A lysine on one helix of the target lies where the two chains of an antibody Fv meet, with hydrophobic side chains against it and an aspartate pairing with its charge. The target is a ribbon-helix-helix domain-containing protein from Kiloniella laminariae. All structures and binding outcomes here are computed predictions, and none comes from an assay.

Target sequence: MPDTEVRKRSITIAGHRTSFTLEEAFWQQLRLVAQAEEISINRLVEKIDKTREGNLSSALRIFVLNRLLEQQEKQDSHV

Starting design: VH: QVQLQESGPGLVAPSQSLSITCTVSGFSLTRYAVNWVRQPPGKGLEWLGMIGPGGSTYYNSALKSRLSISKDNSKSQVFLKMNSLHTDDTARYYCARLYILHLNYWGQGTTVTVSS VL: DIVLTQSPASLSASVGETVTITCRASGNIDNDLAWYQQKQGKSPQLLVYYASRLRDGVPSRFSGSGSGTQYSLKINSLQPDDFGSYYCQHFWNRAITFGGGTKLEIK

Predicted complex (target, then binder):
């Protein structure tokens, strides 16, 4: 599956089906966060949805970006 | 390392306005929401409001008419303003960083006394 | 609006004892609950998130549990450093709500 492929995703949030679009690379990163926090990806997306300022797809991309930037900053601090 | 530090006036007269600055380091205000929480002496925690990474603001409904939260991303500063102070606004004021749904880093707090 | 009711409001216990603090929500909060510890004269610090996940660095003698509307924080084998106040917290509809707090005092 190409990292750049935009795919329609569908999850249940608060008893309602919600759909959004997201590139495979971002989706894979969300799965890693969900695994590390021992929650389902559905639950992680639901939590991010509660605090978003823009549309859900944008909020999810920013969440992933912030995680990766923080990981890079931790690596740089070991220099 | 993530740090938040509040700076405020200490003593303010009733009916005046309160201004407090939260200076942050170790993270960008474009990435995380910052919340304001106060604690009157000997009492519990009261959420005041927050400002999101994109600048959206949300307030405690009981206090909304008197509160304003703003920020300057380039200076890493968040500002709390509260108008029409009463003596029961005397409290320790905290800023705290939101991670998803919880406050994972807190400042030390600054005490504000409202007294004539 | 969700209201969090903590009990007890205060309790006294000896070093080595086990205590349990409860937080009741006015509606189902689906484990979106955090616990904070506030030592005398200090700022609150996150202990537990998602009802049962310990923040890194928190001793394993702390545990959170619960579901639906009923949640608990348990502290096994109390240490002198554990005395202070404890607060539960929920995030709902762009707002944060805290419980009223529980003051844990040395007996």
């Amino acid at each position: 599956m190409p990292d750049t492929e935009v795919r329609k995703r569908s999850i249940t949030i608060a008893g309602h089906r919600t759909s959004f679009t997201l590139e495979e690379a971002f989706w894979q990163q969300l799965r890693l966060v969900a695994q590390a926090e021992e929650i389902s990806i559905n639950r992680l997306v639901e939590k991010i949805d509660k605090t978003r300022e823009g549309n859900l797809s944008s909020a999810l991309r920013i969440f992933v970006l912030n995680r990766l930037l923080e990981q890079q900053e931790k690596q740089d601090s070991h220099v | 390392q993530v740090q938040l530090q509040e700076s405020g006036p200490g003593l303010v007269a009733p009916s005046q306005s309160l201004s407090i600055t939260c200076t942050v380091s170790g993270f960008s205000l474009t990435r995380y929401a910052v919340n304001w929480v106060r604690q009157p002496p000997g009492k519990g925690l009261e959420w005041l409001g927050m400002i999101g990474p994109g600048g959206s603001t949300y307030y405690n409904s009981a206090l909304k008419s008197r509160l304003s939260i703003s920020k300057d991303n380039s200076k890493s500063q968040v500002f709390l303003k509260m108008n029409s102070l009463h003596t029961d606004d005397t409290a320790r004021y905290y800023c705290a960083r939101l991670y998803i749904l919880h406050l994972n880093y807190w400042g030390q707090g600054t005490t504000v006394t409202v007294s004539s | 609006d969700i209201v969090l009711t903590q009990s007890p409001a205060s309790l006294s216990a000896s070093v080595g004892e086990t205590v349990t603090i409860t937080c009741r929500a006015s509606g189902n909060i689906d484990n979106d609950l955090a616990w904070y510890q506030q030592k005398q004269g200090k700022s609150p610090q996150l202990l537990v998130y998602y009802a049962s996940r310990l923040r890194d660095g928190v001793p394993s003698r702390f545990s959170g549990s619960g579901s639906g509307t009923q949640y608990s924080l348990k502290i096994n084998s109390l240490q002198p450093d554990d005395f202070g106040s404890y607060y539960c917290q929920h995030f709902w509809n762009r707002a944060i709500t805290f419980g009223g707090g529980t003051k844990l005092e040395i007996k």

Numbering runs sequentially along each chain. Binder residues are marked heavy or light, and all others belong to the target. Each round mutates the parent, the best design so far.

## Round 1: heavy 31 and 55

The mutations are R to Y at heavy position 31 and G to L at heavy position 55. The arginine lies against N66 and L69 and forms a salt bridge with E73, while the glycine backbone hydrogen-bonds to E53. The variant is predicted to bind far less tightly than the parent. No reliable pose emerges, so lost charge pairing and a crowded turn are only possible explanations.

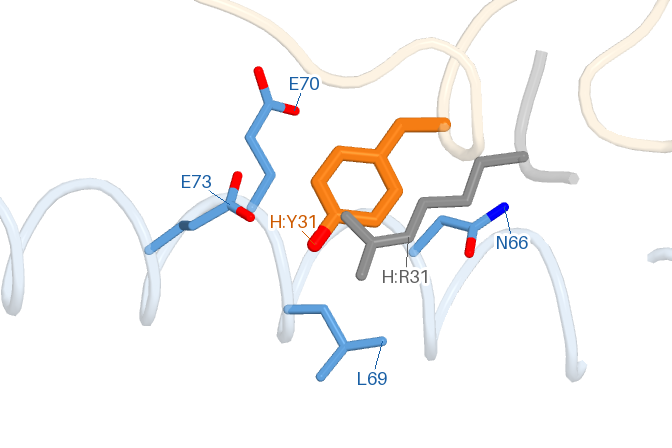
R to Y at heavy position 31, with the old side chain gray, the new one orange, and target N66, L69, E70 and E73 blue. These views use one predicted model apiece and draw its polar contacts as dashes; only those that persist from model to model count as bonds in the text.

## Round 2: heavy 98 and 101

L to T at heavy position 98 accompanies L to Q at heavy position 101. The first leucine grazes T51, and the second rests on K47 and K50. In silico, the pair should lower affinity sharply. The variant cannot be placed with confidence, but polar replacements may be poor partners for the lysines' hydrocarbon stems.

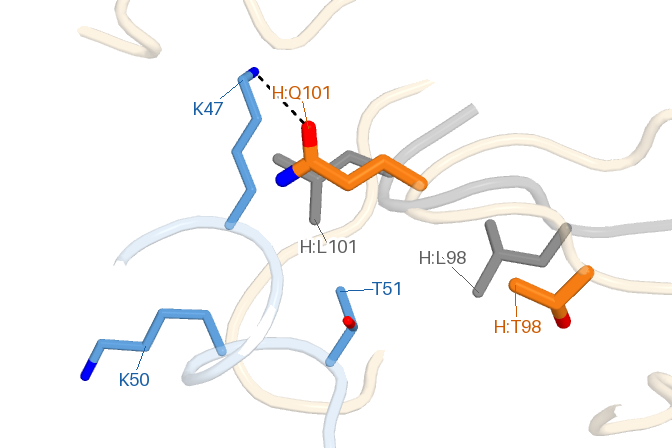
L to T at heavy position 98 and L to Q at heavy position 101, with K47, K50 and T51.

## Round 3: heavy 99 and light 32

Y to P at heavy position 99 replaces a ring that hydrogen-bonds to E37 and touches F63. D to T at light position 32 replaces the salt-bridge partner of R43, K47 and K50. Of parent and variant, the better predicted binder is the parent, by far. With no dependable pose, either the missing charge or proline's constraint on the loop could be responsible.

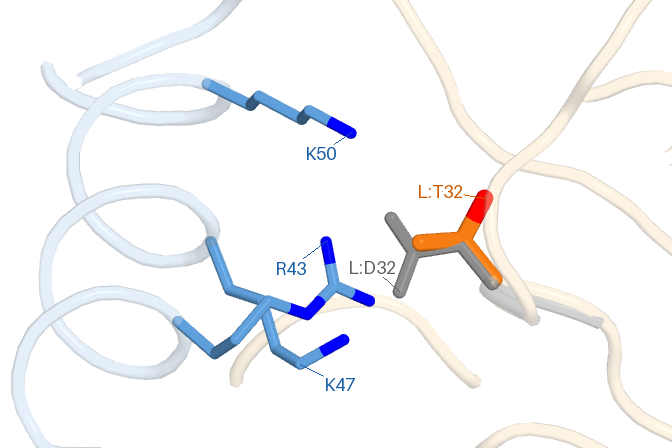
D to T at light position 32, laid onto the parent's pose beside R43, K47 and K50.

## Round 4: heavy 32

Y to M at heavy position 32 replaces a tyrosine that hydrogen-bonds to E70. The mutation is predicted to enhance affinity, and the variant becomes the parent. Methionine settles against N66, while heavy R31 reaches I62 and bonds to N66 through its side chain instead of its backbone. A flexible residue probably lets this loop fit the helix better.

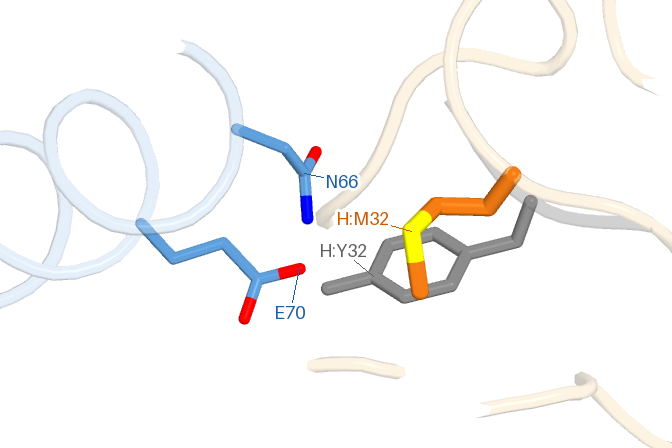
Y to M at heavy position 32, with N66 and E70.

## Round 5: heavy 26 and 56

G to K at heavy position 26 comes with S to R at heavy position 56. The glycine grazes E73, and the serine bonds to E53 through both backbone and hydroxyl. Predicted binding holds about steady, and the parent stays. Arginine keeps the backbone bond and lies against E53, but neither new charge forms a salt bridge, which may explain the lack of gain.

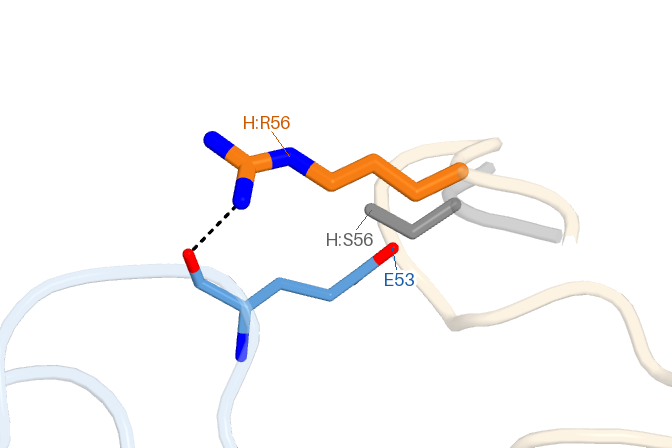
S to R at heavy position 56, with E53.

## Round 6: light 32 and 94

D to Y at light position 32 removes the acid facing R43, K47 and K50, and R to Q at light position 94 replaces a donor to the R52 backbone. The variant is computed to be strongly affinity-lowering. Its pose is uncertain, though this second loss without the aspartate suggests that the basic cluster needs a countercharge.

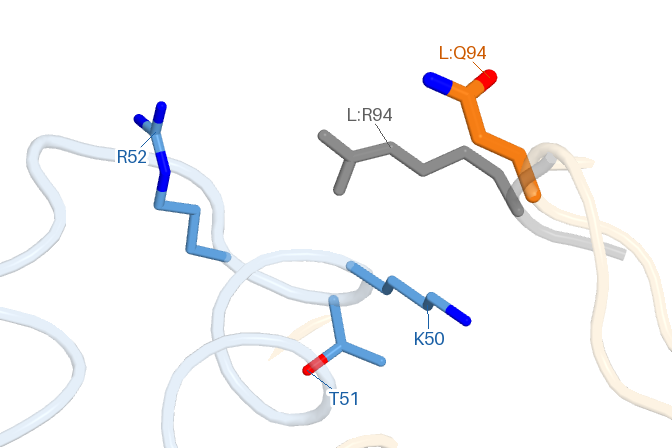
R to Q at light position 94, laid onto the parent's pose beside K50, T51 and R52.

## Round 7: heavy 26 and light 50

G to N at heavy position 26, near E73, joins Y to V at light position 50. The tyrosine bonds to E37 and covers I39 and K47. This variant is expected to bind far less tightly than the parent. No trustworthy pose results, but valine is plausibly too short for these contacts, and its side chain cannot hydrogen-bond.

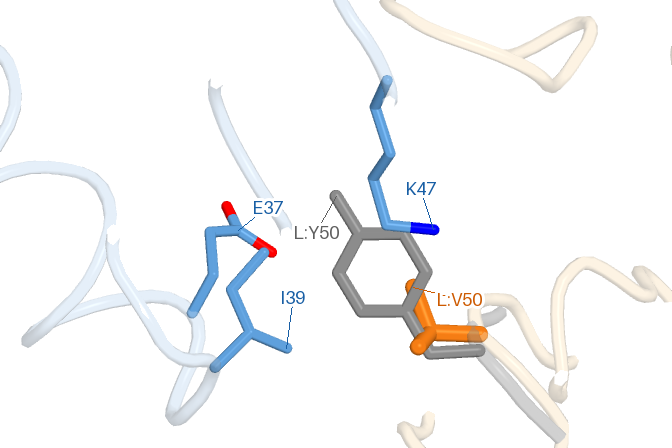
Y to V at light position 50, with E37, I39 and K47.

## Round 8: heavy 100 and 101

The mutations are I to E at heavy position 100 and L to N at heavy position 101. Both old residues touch K47, with isoleucine also on F63 and leucine on K50. In silico, the pair should lower affinity. The pose shifts: glutamate pairs with R67 but sits near the like-charged E37, asparagine makes little contact, and heavy Y99 loses its bond to E37. The salt bridge apparently cannot repay the repulsion and lost packing.

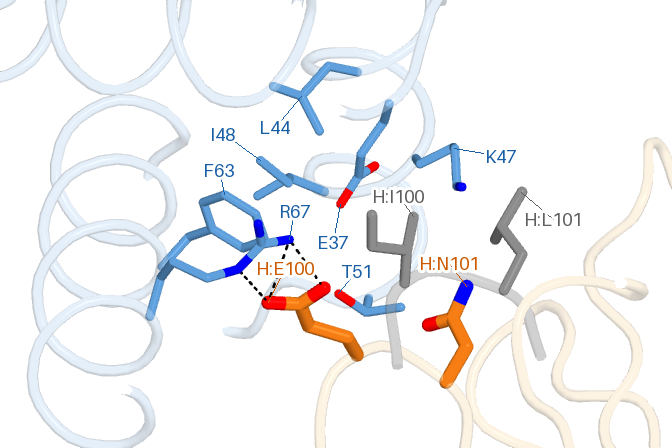
I to E at heavy position 100 and L to N at heavy position 101, with E37, K47, T51, F63 and R67.

## Round 9: heavy 53 and light 91

P to Y at heavy position 53 accompanies F to Y at light position 91. The proline scarcely reaches E53, and the phenylalanine rests on T51. The better predicted binder is the variant, which becomes the parent. Heavy Y53 bonds to the E53 backbone and touches I62, while light Y91 bonds to the K50 backbone and covers K50 and T51. Each combines packing with a hydrogen bond, so either may supply the gain.

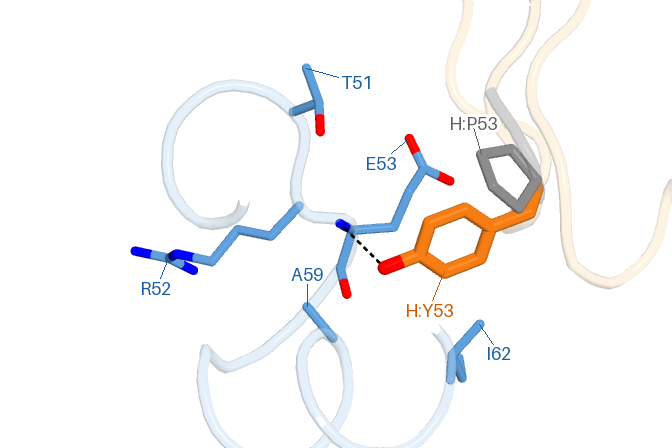
P to Y at heavy position 53, with T51, R52, E53, A59 and I62.

## Round 10: heavy 98

L to F at heavy position 98 enlarges a residue that now rests on T51. The mutation is predicted to roughly preserve affinity and is not kept. The ring also touches T51. Light Y49 gains a bond to E37 as heavy Y99 loses one, suggesting that small rearrangements cancel.

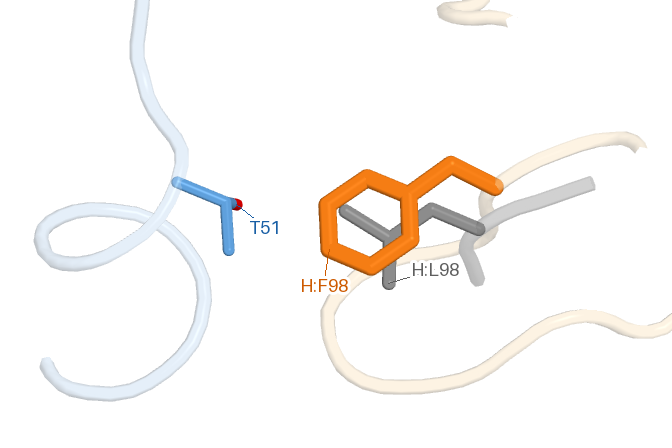
L to F at heavy position 98, with T51.

## Round 11: light 50 and 94

Y to H at light position 50 alters the ring against E37, I39 and K47, and R to T at light position 94 shortens the donor to the R52 backbone. Predicted binding deteriorates greatly. Histidine keeps most of the ring's contacts, but threonine finds no stable partner, and light Y91 loses its bond to K50. Removing the arginine seems the likelier cause, although it is not tested alone.

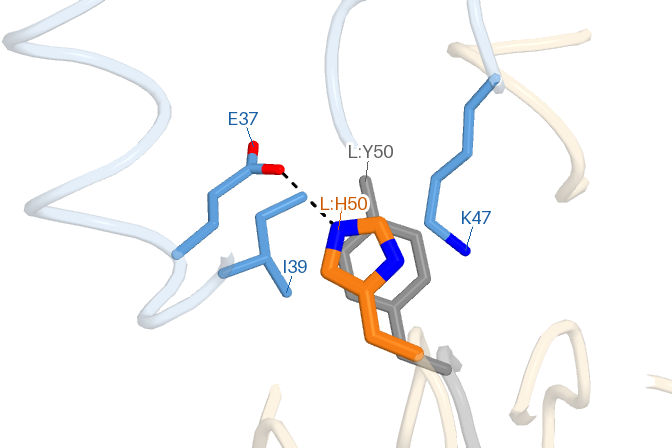
Y to H at light position 50, with E37, I39 and K47.

## Round 12: heavy 31 and 32

R to L at heavy position 31 comes with M to Y at heavy position 32. The arginine spans I62, L65, N66 and L69, and the methionine touches N66. The variant is modelled as affinity-lowering. Leucine gives up L69 and the side-chain bond to N66, while tyrosine regains its bond to E70. Both the shorter reach and the reversal of round 4 may contribute.

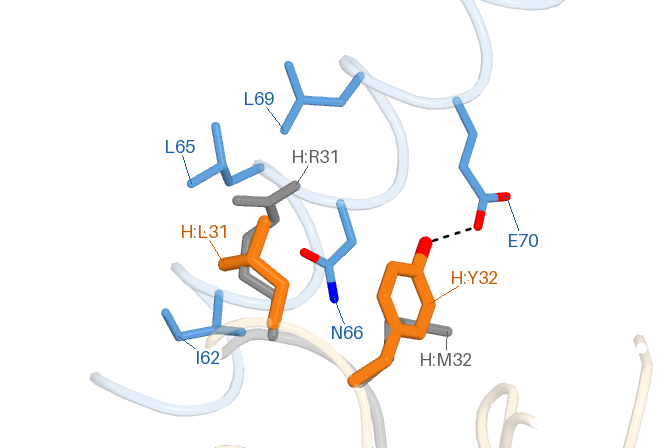
R to L at heavy position 31 and M to Y at heavy position 32, with I62, L65, N66, L69 and E70.

## Round 13: heavy 26 and 101

G to R at heavy position 26, beside E73, joins L to V at heavy position 101, which lies on K47 and K50. The variant is predicted to bind less tightly than the parent. Arginine pairs with E73, but valine hardly reaches the lysines, and light D32 loses its salt bridge to R43. Central packing seems to outweigh a peripheral charge pair.

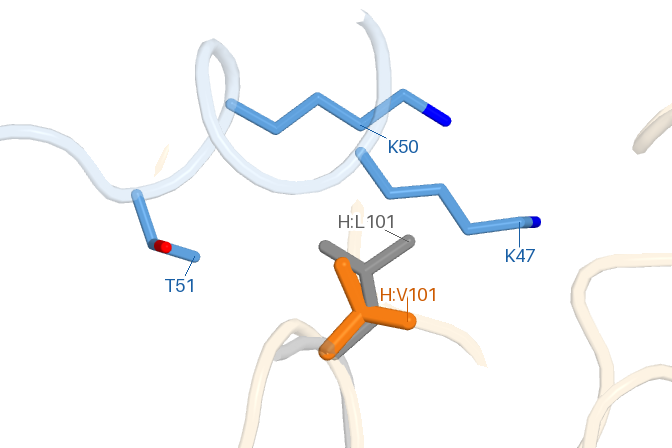
L to V at heavy position 101, with K47, K50 and T51.

## Round 14: heavy 53 and 54

Y to F at heavy position 53 and G to M at heavy position 54 replace residues that both hydrogen-bond to E53. In silico, they should lower affinity. Phenylalanine keeps I62 but lacks the hydroxyl that bonds to the E53 backbone, while methionine adds contact with target E53 and G54. The missing hydroxyl or the loss of glycine's flexibility could account for the decline.

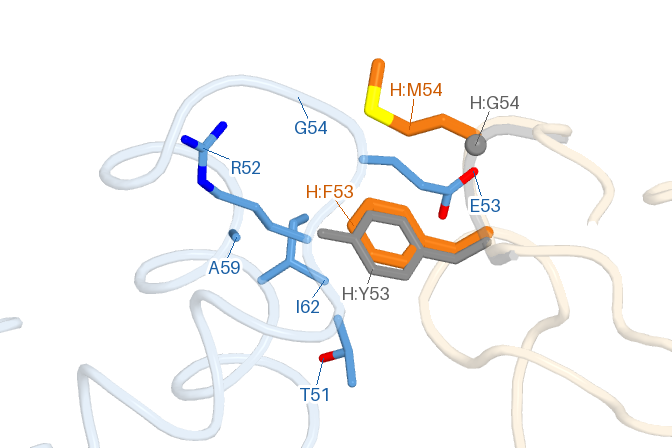
Y to F at heavy position 53 and G to M at heavy position 54, with target E53, G54 and I62.

## Round 15: heavy 56 and 100

S to Y at heavy position 56 accompanies I to L at heavy position 100. The serine bonds to E53, and the isoleucine touches K47 and F63. The better predicted binder is the variant, and it becomes the parent. Leucine additionally reaches L44 and I48, while tyrosine lies on E53 and heavy Y58 gains a bond to that glutamate. Leucine's more distant branch point may fill the hydrophobic patch better, though either mutation could carry the gain.

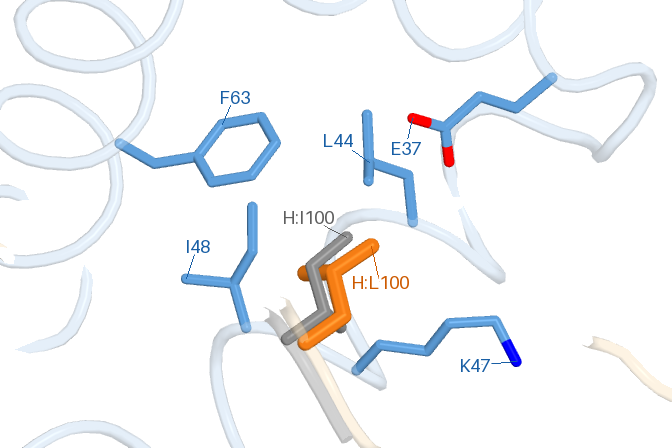
I to L at heavy position 100, with E37, L44, K47, I48 and F63.

## Round 16: heavy 32 and light 50

M to Q at heavy position 32 changes the residue on N66, and Y to H at light position 50 changes the ring on E37, I39 and K47. The pair is predicted to roughly preserve affinity, so the parent stays. Glutamine adds a bond to N66, and histidine keeps K47 and the E37 bond but loses I39. Unless glutamine masks a cost, this again points to the loss of light R94 in round 11.

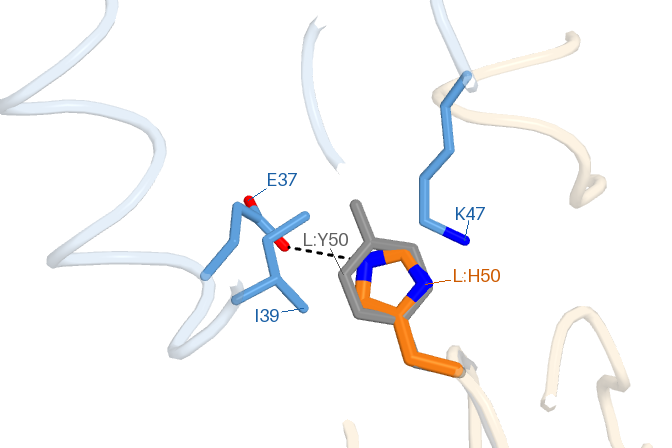
Y to H at light position 50, with E37, I39 and K47.

## What the target favors

The best design is the round 15 variant, which carries heavy M32, Y53, Y56 and L100 and light Y91. It is predicted to bind far better than the start, with moderate confidence in the modelled interface.

Final design: VH: QVQLQESGPGLVAPSQSLSITCTVSGFSLTRMAVNWVRQPPGKGLEWLGMIGYGGYTYYNSALKSRLSISKDNSKSQVFLKMNSLHTDDTARYYCARLYLLHLNYWGQGTTVTVSS VL: DIVLTQSPASLSASVGETVTITCRASGNIDNDLAWYQQKQGKSPQLLVYYASRLRDGVPSRFSGSGSGTQYSLKINSLQPDDFGSYYCQHYWNRAITFGGGTKLEIK

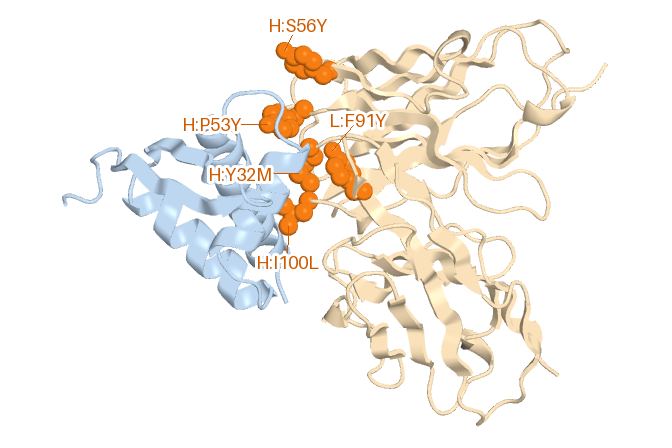
The final complex, with the target pale blue, the binder pale orange and the side chains that differ from the start as orange spheres.

The predictions favor a hydrophobic center around K47, with heavy L100 reaching L44, I48 and F63 and heavy L101 lying along K47 and K50. Beside it, they favor an acid at light 32 for the basic cluster, and hydrogen-bonding rings at heavy 99 and light 50 for E37. The target backbone from K50 to E53 suits long donors, namely heavy Y53, light Y91 and light R94. The helix around N66 suits arginine at heavy 31 and a flexible residue at heavy 32.

The predictions disfavor shorter or polar residues at heavy 101, an acid at heavy 100, and removal of light D32, light R94 or the ring at light 50. Extra positive charge at the rim shows no evident benefit. Most of these preferences are inferred from paired mutations, and only methionine at heavy 32 improves predicted binding in a round of its own.